# Side-chain changes in a minibinder against a DUF424 family protein

The target is a DUF424 family protein from Thermoprotei.

Target sequence: MTNPLRCYYYPNIALSSTCIVVEERWCYVKVHRKGRDVLVAVCDEALLGREIQAGDLRLRVKEEFYGGVRVRVSEIASYLEEATIVNALGNDVVSELAKLIEVVMDAAVDIGGVLHVQLLLR

Starting minibinder sequence: MDDLKEEIKKEFRDELKKELGDDERKDDIDAILWFFEFMMDQYDDPPDFKKFIKRFWKFLLLRLKQ

Computed backbone of the complex, before any changes:
């Protein structure tokens, strides 16, 4: 199933209403809490429930950890407001996180072509 | 299998305590071990987790010593 395309209206464009087609990127976000820590687990939509193989490593993308609410990748920032830990799996969610937190690309690990990052934010 | 996971977790706890050395970082160590438990659950085999964590270990230690 392909992601639906969204039309974005940009006002003040001289050629009338212009629709700029942007492919929507979706992810799953699940919030885990223990004591004062808030772990935000986020993964690309396509990864949930799948297995990632990188040589002799097998990573299962488990619903118990990542399987929360389905949101737009652009909305991840709102979940980080209370987060003390973030765990992001997938090239889309890691790329978005890199816009928000300077060290993300230094901390990310490539597993079979899939970026994975874990950061203590506090 | 569970014995091996507990051995790995204890090893990491001991290494983190050695590197950080101070009670003021205890909350950080607890938080790190909490999310490592989730990571270990995502692997079929604890040895696969050891290989995976080697990639994060160097960066994590540099960050925490700052």
């Amino acid at each position: 199933m392909t992601n639906p395309l969204r039309c974005y209206y940009y006002p003040n464009i001289a050629l009338s209403s212009t629709c700029i087609v942007v492919e929507e990127r979706w992810c799953y976000v699940k919030v885990h809490r223990k004591g004062r820590d808030v772990l935000v687990a986020v993964c690309d939509e396509a990864l949930l429930g799948r297995e990632i193989q990188a040589g002799d490593l097998r990573l299962r993308v488990k619903e118990e950890f990542y399987g929360g609410v389905r949101v737009r990748v652009s909305e991840i920032a709102s979940y980080l407001e209370e987060a003390t830990i973030v765990n992001a799996l997938g090239n889309d969610v890691v790329s978005e996180l890199a816009k928000l937190i300077e060290v993300v690309m230094d901390a990310a690990v490539d597993i079979g072509g899939v970026l994975h990052v874990q950061l203590l934010l506090r | 299998m569970d014995d091996l996971k507990e051995e790995i977790k204890k090893e990491f706890r001991d290494e983190l305590k050695k590197e950080l050395g101070d009670d003021e970082r205890k909350d950080d160590i607890d938080a790190i071990l909490w999310f490592f438990e989730f990571m270990m659950d995502q692997y079929d085999d604890p040895p696969d987790f050891k290989k995976f964590i080697k990639r994060f270990w160097k960066f994590l230690l540099l960050r925490l010593k700052q």

All structures and binding outcomes here are computational predictions, with no experimental measurements behind them.

## D27E and D45T

With D27E and D45T, the binder ranks far above the starting design in predicted binding. Binder D27 forms a salt bridge with target R36 and a backbone hydrogen bond to R122, whereas E27 has no lasting partner. Position 45 makes no stable contact in either form.

These local contacts do not explain the gain. A rearrangement nearby may contribute: binder F35 leaves target Q118 and gains H32 and K34, while binder W34 leaves target H32 and R33. This variant becomes the current lead.

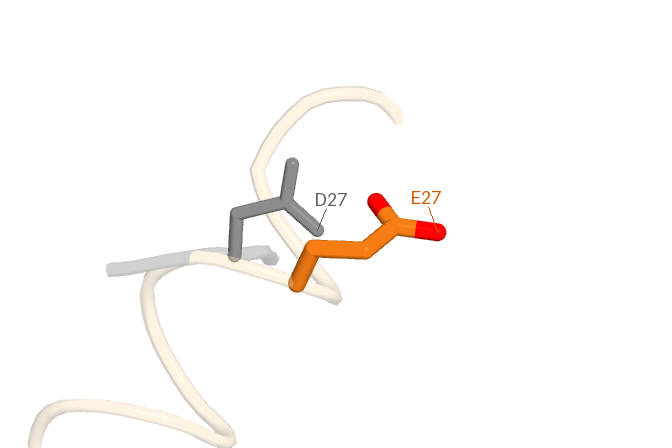
D27E, with the old binder laid onto the new pose, the old side chain gray and the new one orange; target residues, blue in the close-ups, are too distant to appear here. These views use one predicted model apiece and draw its polar contacts as dashes; the text follows the consensus of the predictions, so the two can differ.

## F35L and Q42L

The complex bearing F35L and Q42L is predicted to be looser than that of the current lead. Binder F35, on the second helix, lies against target H32, R33, K34, D37, L39 and I85. The smaller leucine reaches only Q118, and the pose shifts. Binder L42 loses glutamine's hydrogen bond to the backbone of target K62 but adds contact with L59. Vacating the broad aromatic site seems the likelier cost, and neither change is kept.

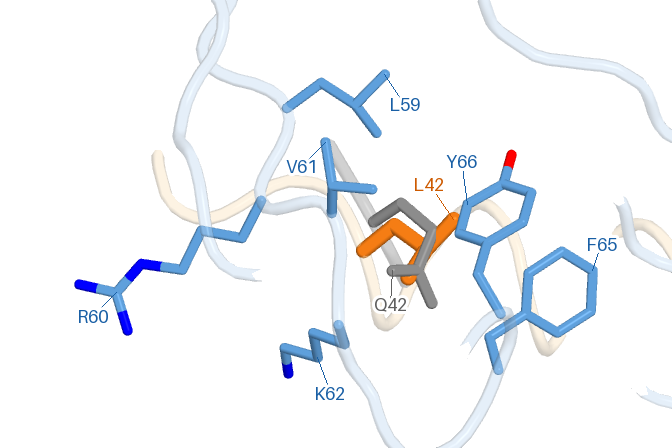
Q42L beside target L59, R60, K62, F65 and Y66.

## D44A and F52M

Once D44A and F52M are introduced, binding is expected to fall sharply relative to the current lead. Binder D44, in a loop, forms salt bridges with target R58 and R60 and a backbone hydrogen bond with R58. Alanine has no charge to offer and only grazes R58. On the third helix, binder M52 retains target L57 and I111 but loses V109. Either loss could matter, and the variant is dropped.

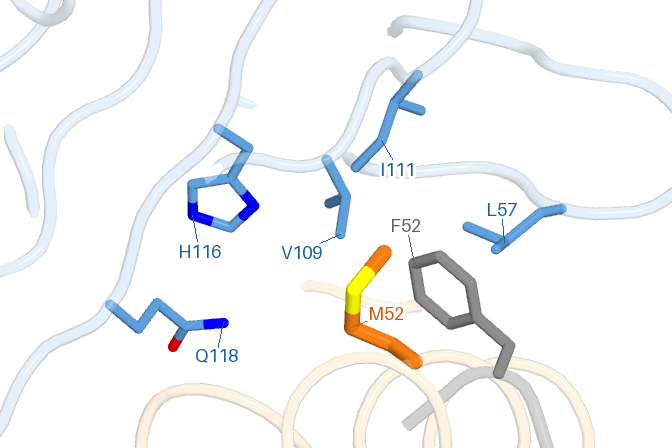
F52M near target L57, V109 and I111.

## F52W and F59Y

Making F52W and F59Y greatly lowers predicted binding. Although larger than phenylalanine, binder W52 also loses target V109, suggesting that shape matters more than bulk on this hydrophobic patch. Binder Y59 keeps target V103 and A107 and exchanges D106 for L119. The current lead stands.

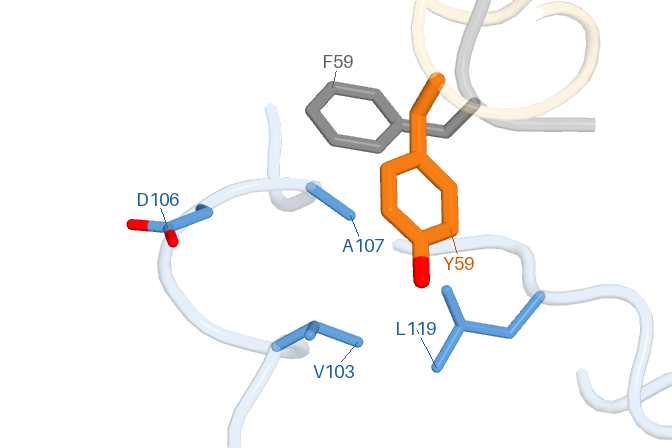
F59Y among target V103, D106, A107 and L119.

## A31D and F35Y

After A31D and F35Y, the computed affinity is much lower. Replacing the small binder A31 with aspartate adds a salt bridge to target R36 but sets a negative charge against D37. Binder Y35 hydrogen-bonds to target N87 and Q118 while leaving H32, R33, K34 and D37. The new polar bonds apparently cannot offset the charge repulsion, the displaced ring, or both. Neither change is retained.

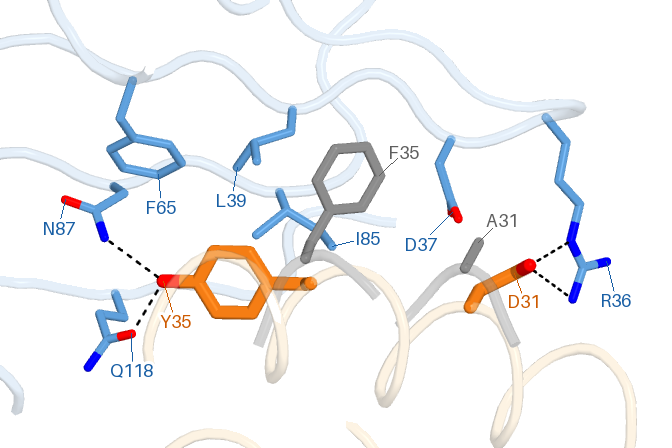
F35Y and A31D with target R36, D37, L39, I85, N87 and Q118.

## E6K, Q42L, K58R and F59M

The binder is altered by E6K, Q42L, K58R and F59M, and its predicted grip tightens. Binder L42 preserves the backbone hydrogen bond with target R60 and nestles against L59, K62, F65 and Y66, a largely hydrophobic setting suited to leucine. Binder M59 touches only target A107, giving up V103 and D106, while binder positions 6 and 58 stay off the interface.

Better packing at position 42 is a plausible but unisolated cause, and would point to F35L as the earlier liability. All four changes enter the current lead.

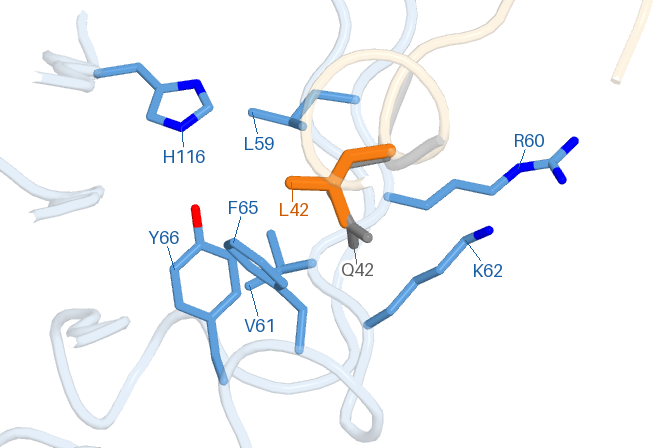
Q42L surrounded by target L59, R60, K62, F65 and Y66.

## F35M, F38L, M39K and F56M

With F35M, F38L, M39K and F56M, the binder ranks far below the current lead in predicted binding. Binder M35 retains target I85 but otherwise moves to Q118 and L120. Binder L38 keeps target F65 while losing H32 and E64, and binder M56 gives up phenylalanine's hold on target V109, H116 and V117. Binder K39 touches target H116 and Q118, as methionine does. Removing so much aromatic surface probably underlies the shifted pose, and the variant is discarded.

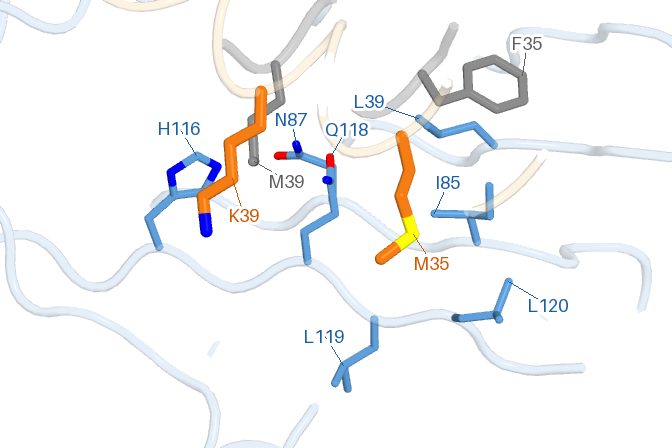
F35M and M39K near target L39, I85, H116, Q118 and L120.

## F35L, Y43F, I53M and R55E

The modelled complex bearing F35L, Y43F, I53M and R55E is much looser than that of the current lead. Binder L35 again reaches only target Q118, and the pose moves. Without its hydroxyl, binder F43 cannot hydrogen-bond to target H116, and it also leaves I111. Binder E55 loses arginine's contact with target V109, and position 53 remains uninvolved. The damage may be shared among several sites; none of the changes is kept.

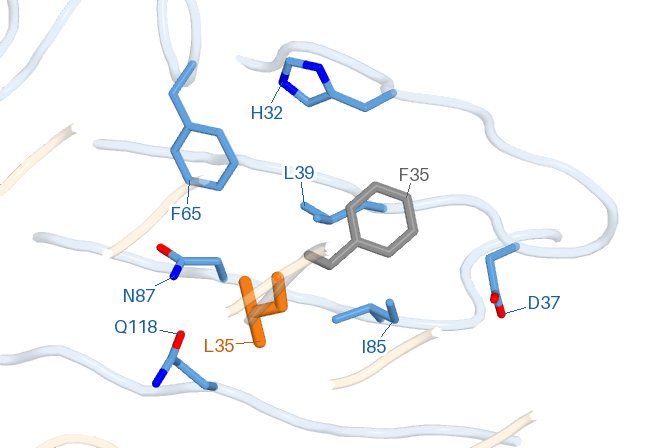
F35L near target H32, D37, L39, I85 and Q118.

## F35T and R55L

Once F35T and R55L are made, binding is expected to decrease steeply. Binder T35 touches target I85 and hydrogen-bonds to Q118, but seems too small to cover the phenylalanine site, and the binder repositions. Binder L55 keeps target V109 and adds I111, without rescuing the variant. The current lead is unchanged.

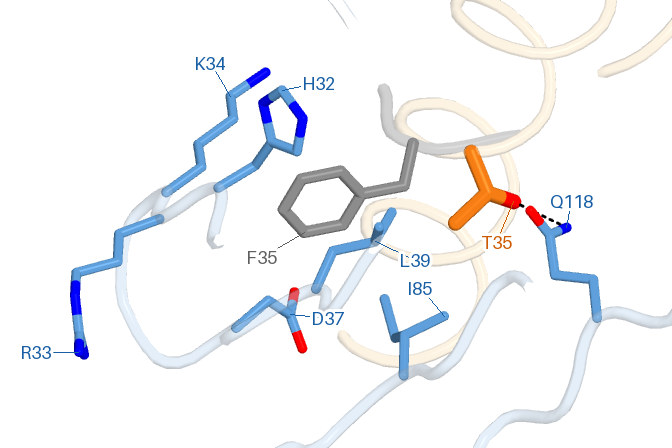
F35T with target H32, K34, D37, L39, I85 and Q118.

## L42E and R63A

Making L42E and R63A sends predicted binding far down. Binder E42 gains a hydrogen bond to target Y66 but loses K62 and places a charge beside L59 and F65, where shedding water is probably costly. Binder R63 rests on target L119 and hydrogen-bonds to the backbone of L120, which alanine only brushes. Both changes are set aside.

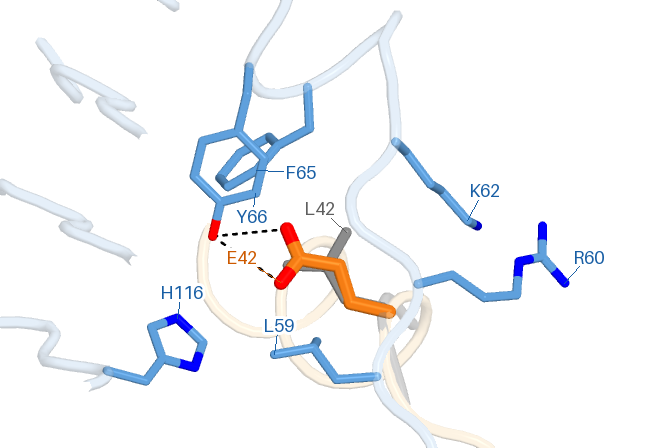
L42E beside target L59, K62, F65 and Y66.

## F52M and M59W

After F52M and M59W, the predicted affinity is far lower. Binder W59 extends methionine's contact with target A107 to V103, D106 and L119, but binder M52 detaches from target L57, V109 and I111. Extra surface at position 59 apparently cannot replace the ring at 52, and the current lead is retained.

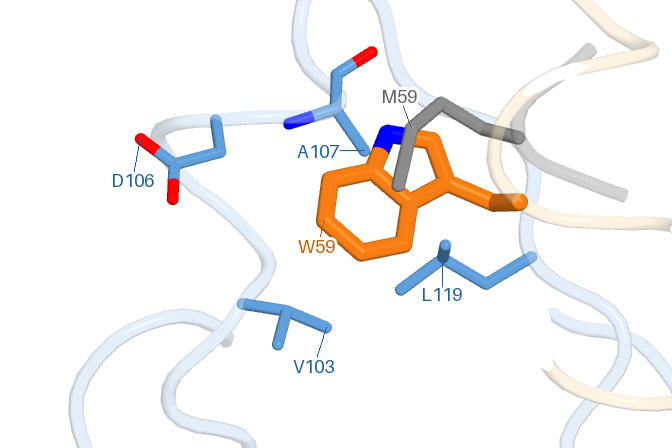
M59W against target V103, D106, A107 and L119.

## F35Y, F38H, Y43L and D44E

The binder is altered by F35Y, F38H, Y43L and D44E, and its modelled grip loosens greatly. In a shifted pose, binder Y35 again turns toward target N87 and Q118, while binder H38 trades target E64 for L39. Binder L43 keeps only target L57, losing L59, I111 and H116. Binder E44 preserves the negative charge, yet loses the salt bridges to target R58 and R60 and approaches the like-charged E51, so side-chain length may matter here. The variant is not kept.

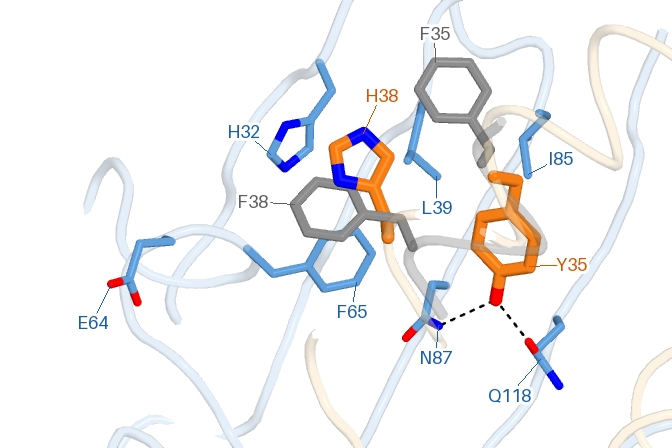
F35Y and F38H among target H32, L39, F65, I85, N87 and Q118.

## F36D and R63L

With F36D and R63L, the binder ranks below the current lead in predicted binding. Binder position 36 only skims target Q118 in either form. Binder L63 moves from target L119 to V103 and cannot supply arginine's hydrogen bond to the L120 backbone. That loss may be responsible, although an aspartate could also destabilize the second helix. Neither change is adopted.

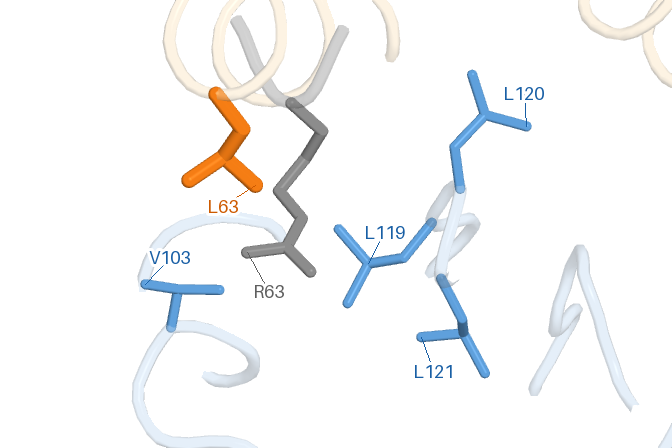
R63L near target V103, L119 and L120.

## F35L and F52L

The complex bearing F35L and F52L is predicted to be much looser than that of the current lead. Binder L35 touches only target L39 and Q118, binder L52 has no persistent contact, and the pose changes. Hydrophobicity alone seems insufficient without the reach and flat faces of the rings. The current lead stands.

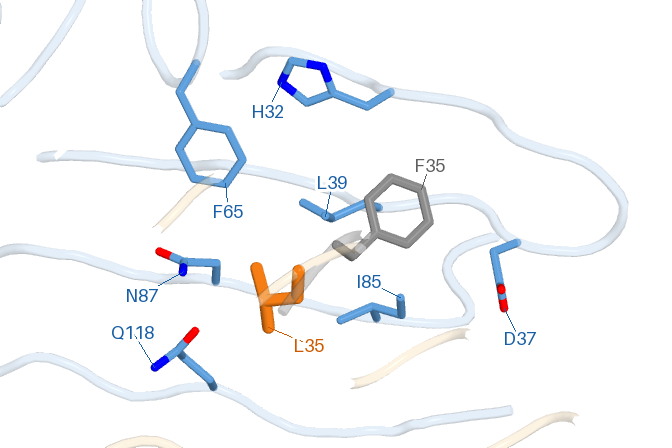
F35L beside target H32, L39, I85 and Q118.

## A31S and D48G

Once A31S and D48G are introduced, binding is expected to increase. Binder S31 preserves alanine's contacts with target K34 and D37 and adds a hydrogen bond to D37. A small neutral hydroxyl plausibly suits this carboxylate better than the aspartate tried earlier. Binder loop position 48 has no stable target contact before or after, though glycine could help indirectly through loop geometry. Both changes join the current lead.

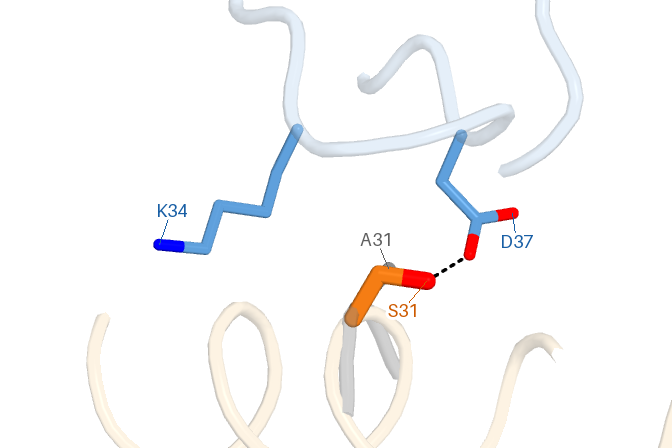
A31S with target K34 and D37.

## L42I, F52A, R55E and L60A

Making L42I, F52A, R55E and L60A sharply reduces predicted binding. Binder I42, branched closer to the backbone, loses target K62 and Y66. Alanines at binder positions 52 and 60 abandon the target's L57, V109 and I111 patch and L120, respectively. Binder E55 trades target V109 for a hydrogen bond to Q118. The pose shifts, probably through lost hydrophobic packing, and the variant is dropped.

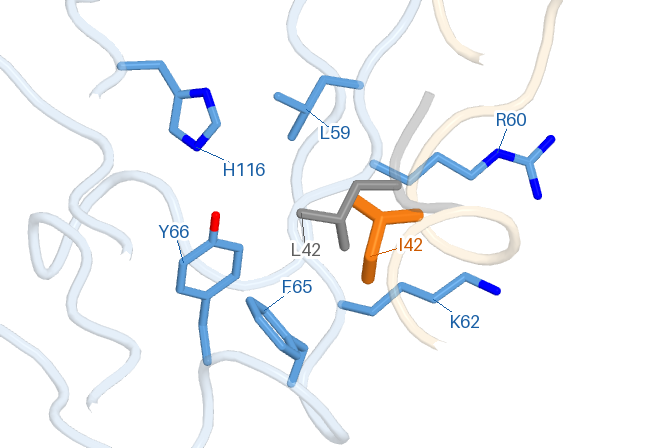
L42I near target L59, K62, F65 and Y66.

## The final design and the target's preferences

The best design carries E6K, D27E, A31S, Q42L, D45T, D48G, K58R and F59M. It ranks far above the start in predicted binding, with a confidently modelled interface.

Final sequence: MDDLKKEIKKEFRDELKKELGDDERKEDIDSILWFFEFMMDLYDTPPGFKKFIKRFWRMLLLRLKQ

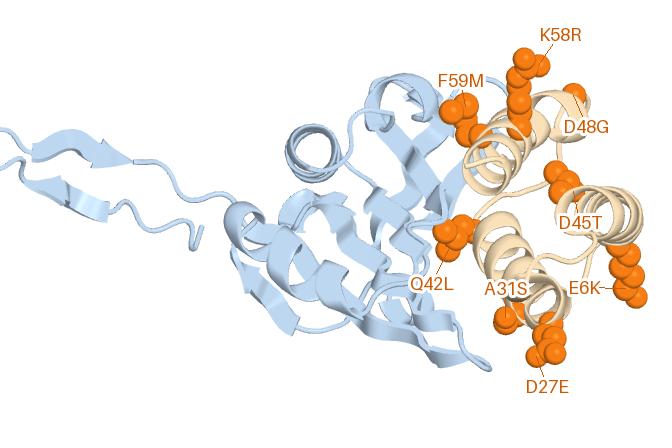
The final complex, with the target pale blue, the binder pale orange and side chains that differ from the start as orange spheres.

Because changes always come in groups, preferences at single positions are inferences. The predictions most consistently favor phenylalanine at binder 35, across target H32, K34, L39 and I85, and at binder 52, against target L57, V109 and I111. Every variant replacing either ring fares worse. They also favor leucine at binder 42 beside target F65 and Y66 and, more tentatively, keeping binder F38, F56 and L60.

Among polar contacts, the predictions favor binder S31 with target D37, binder Y43 with target H116, binder D44 with target R58 and R60, and binder R63 with the backbone of target L120. They disfavor acidic side chains at binder 31 or 42, shrinking the hydrophobic anchors, and trading aromatic packing for new hydrogen bonds.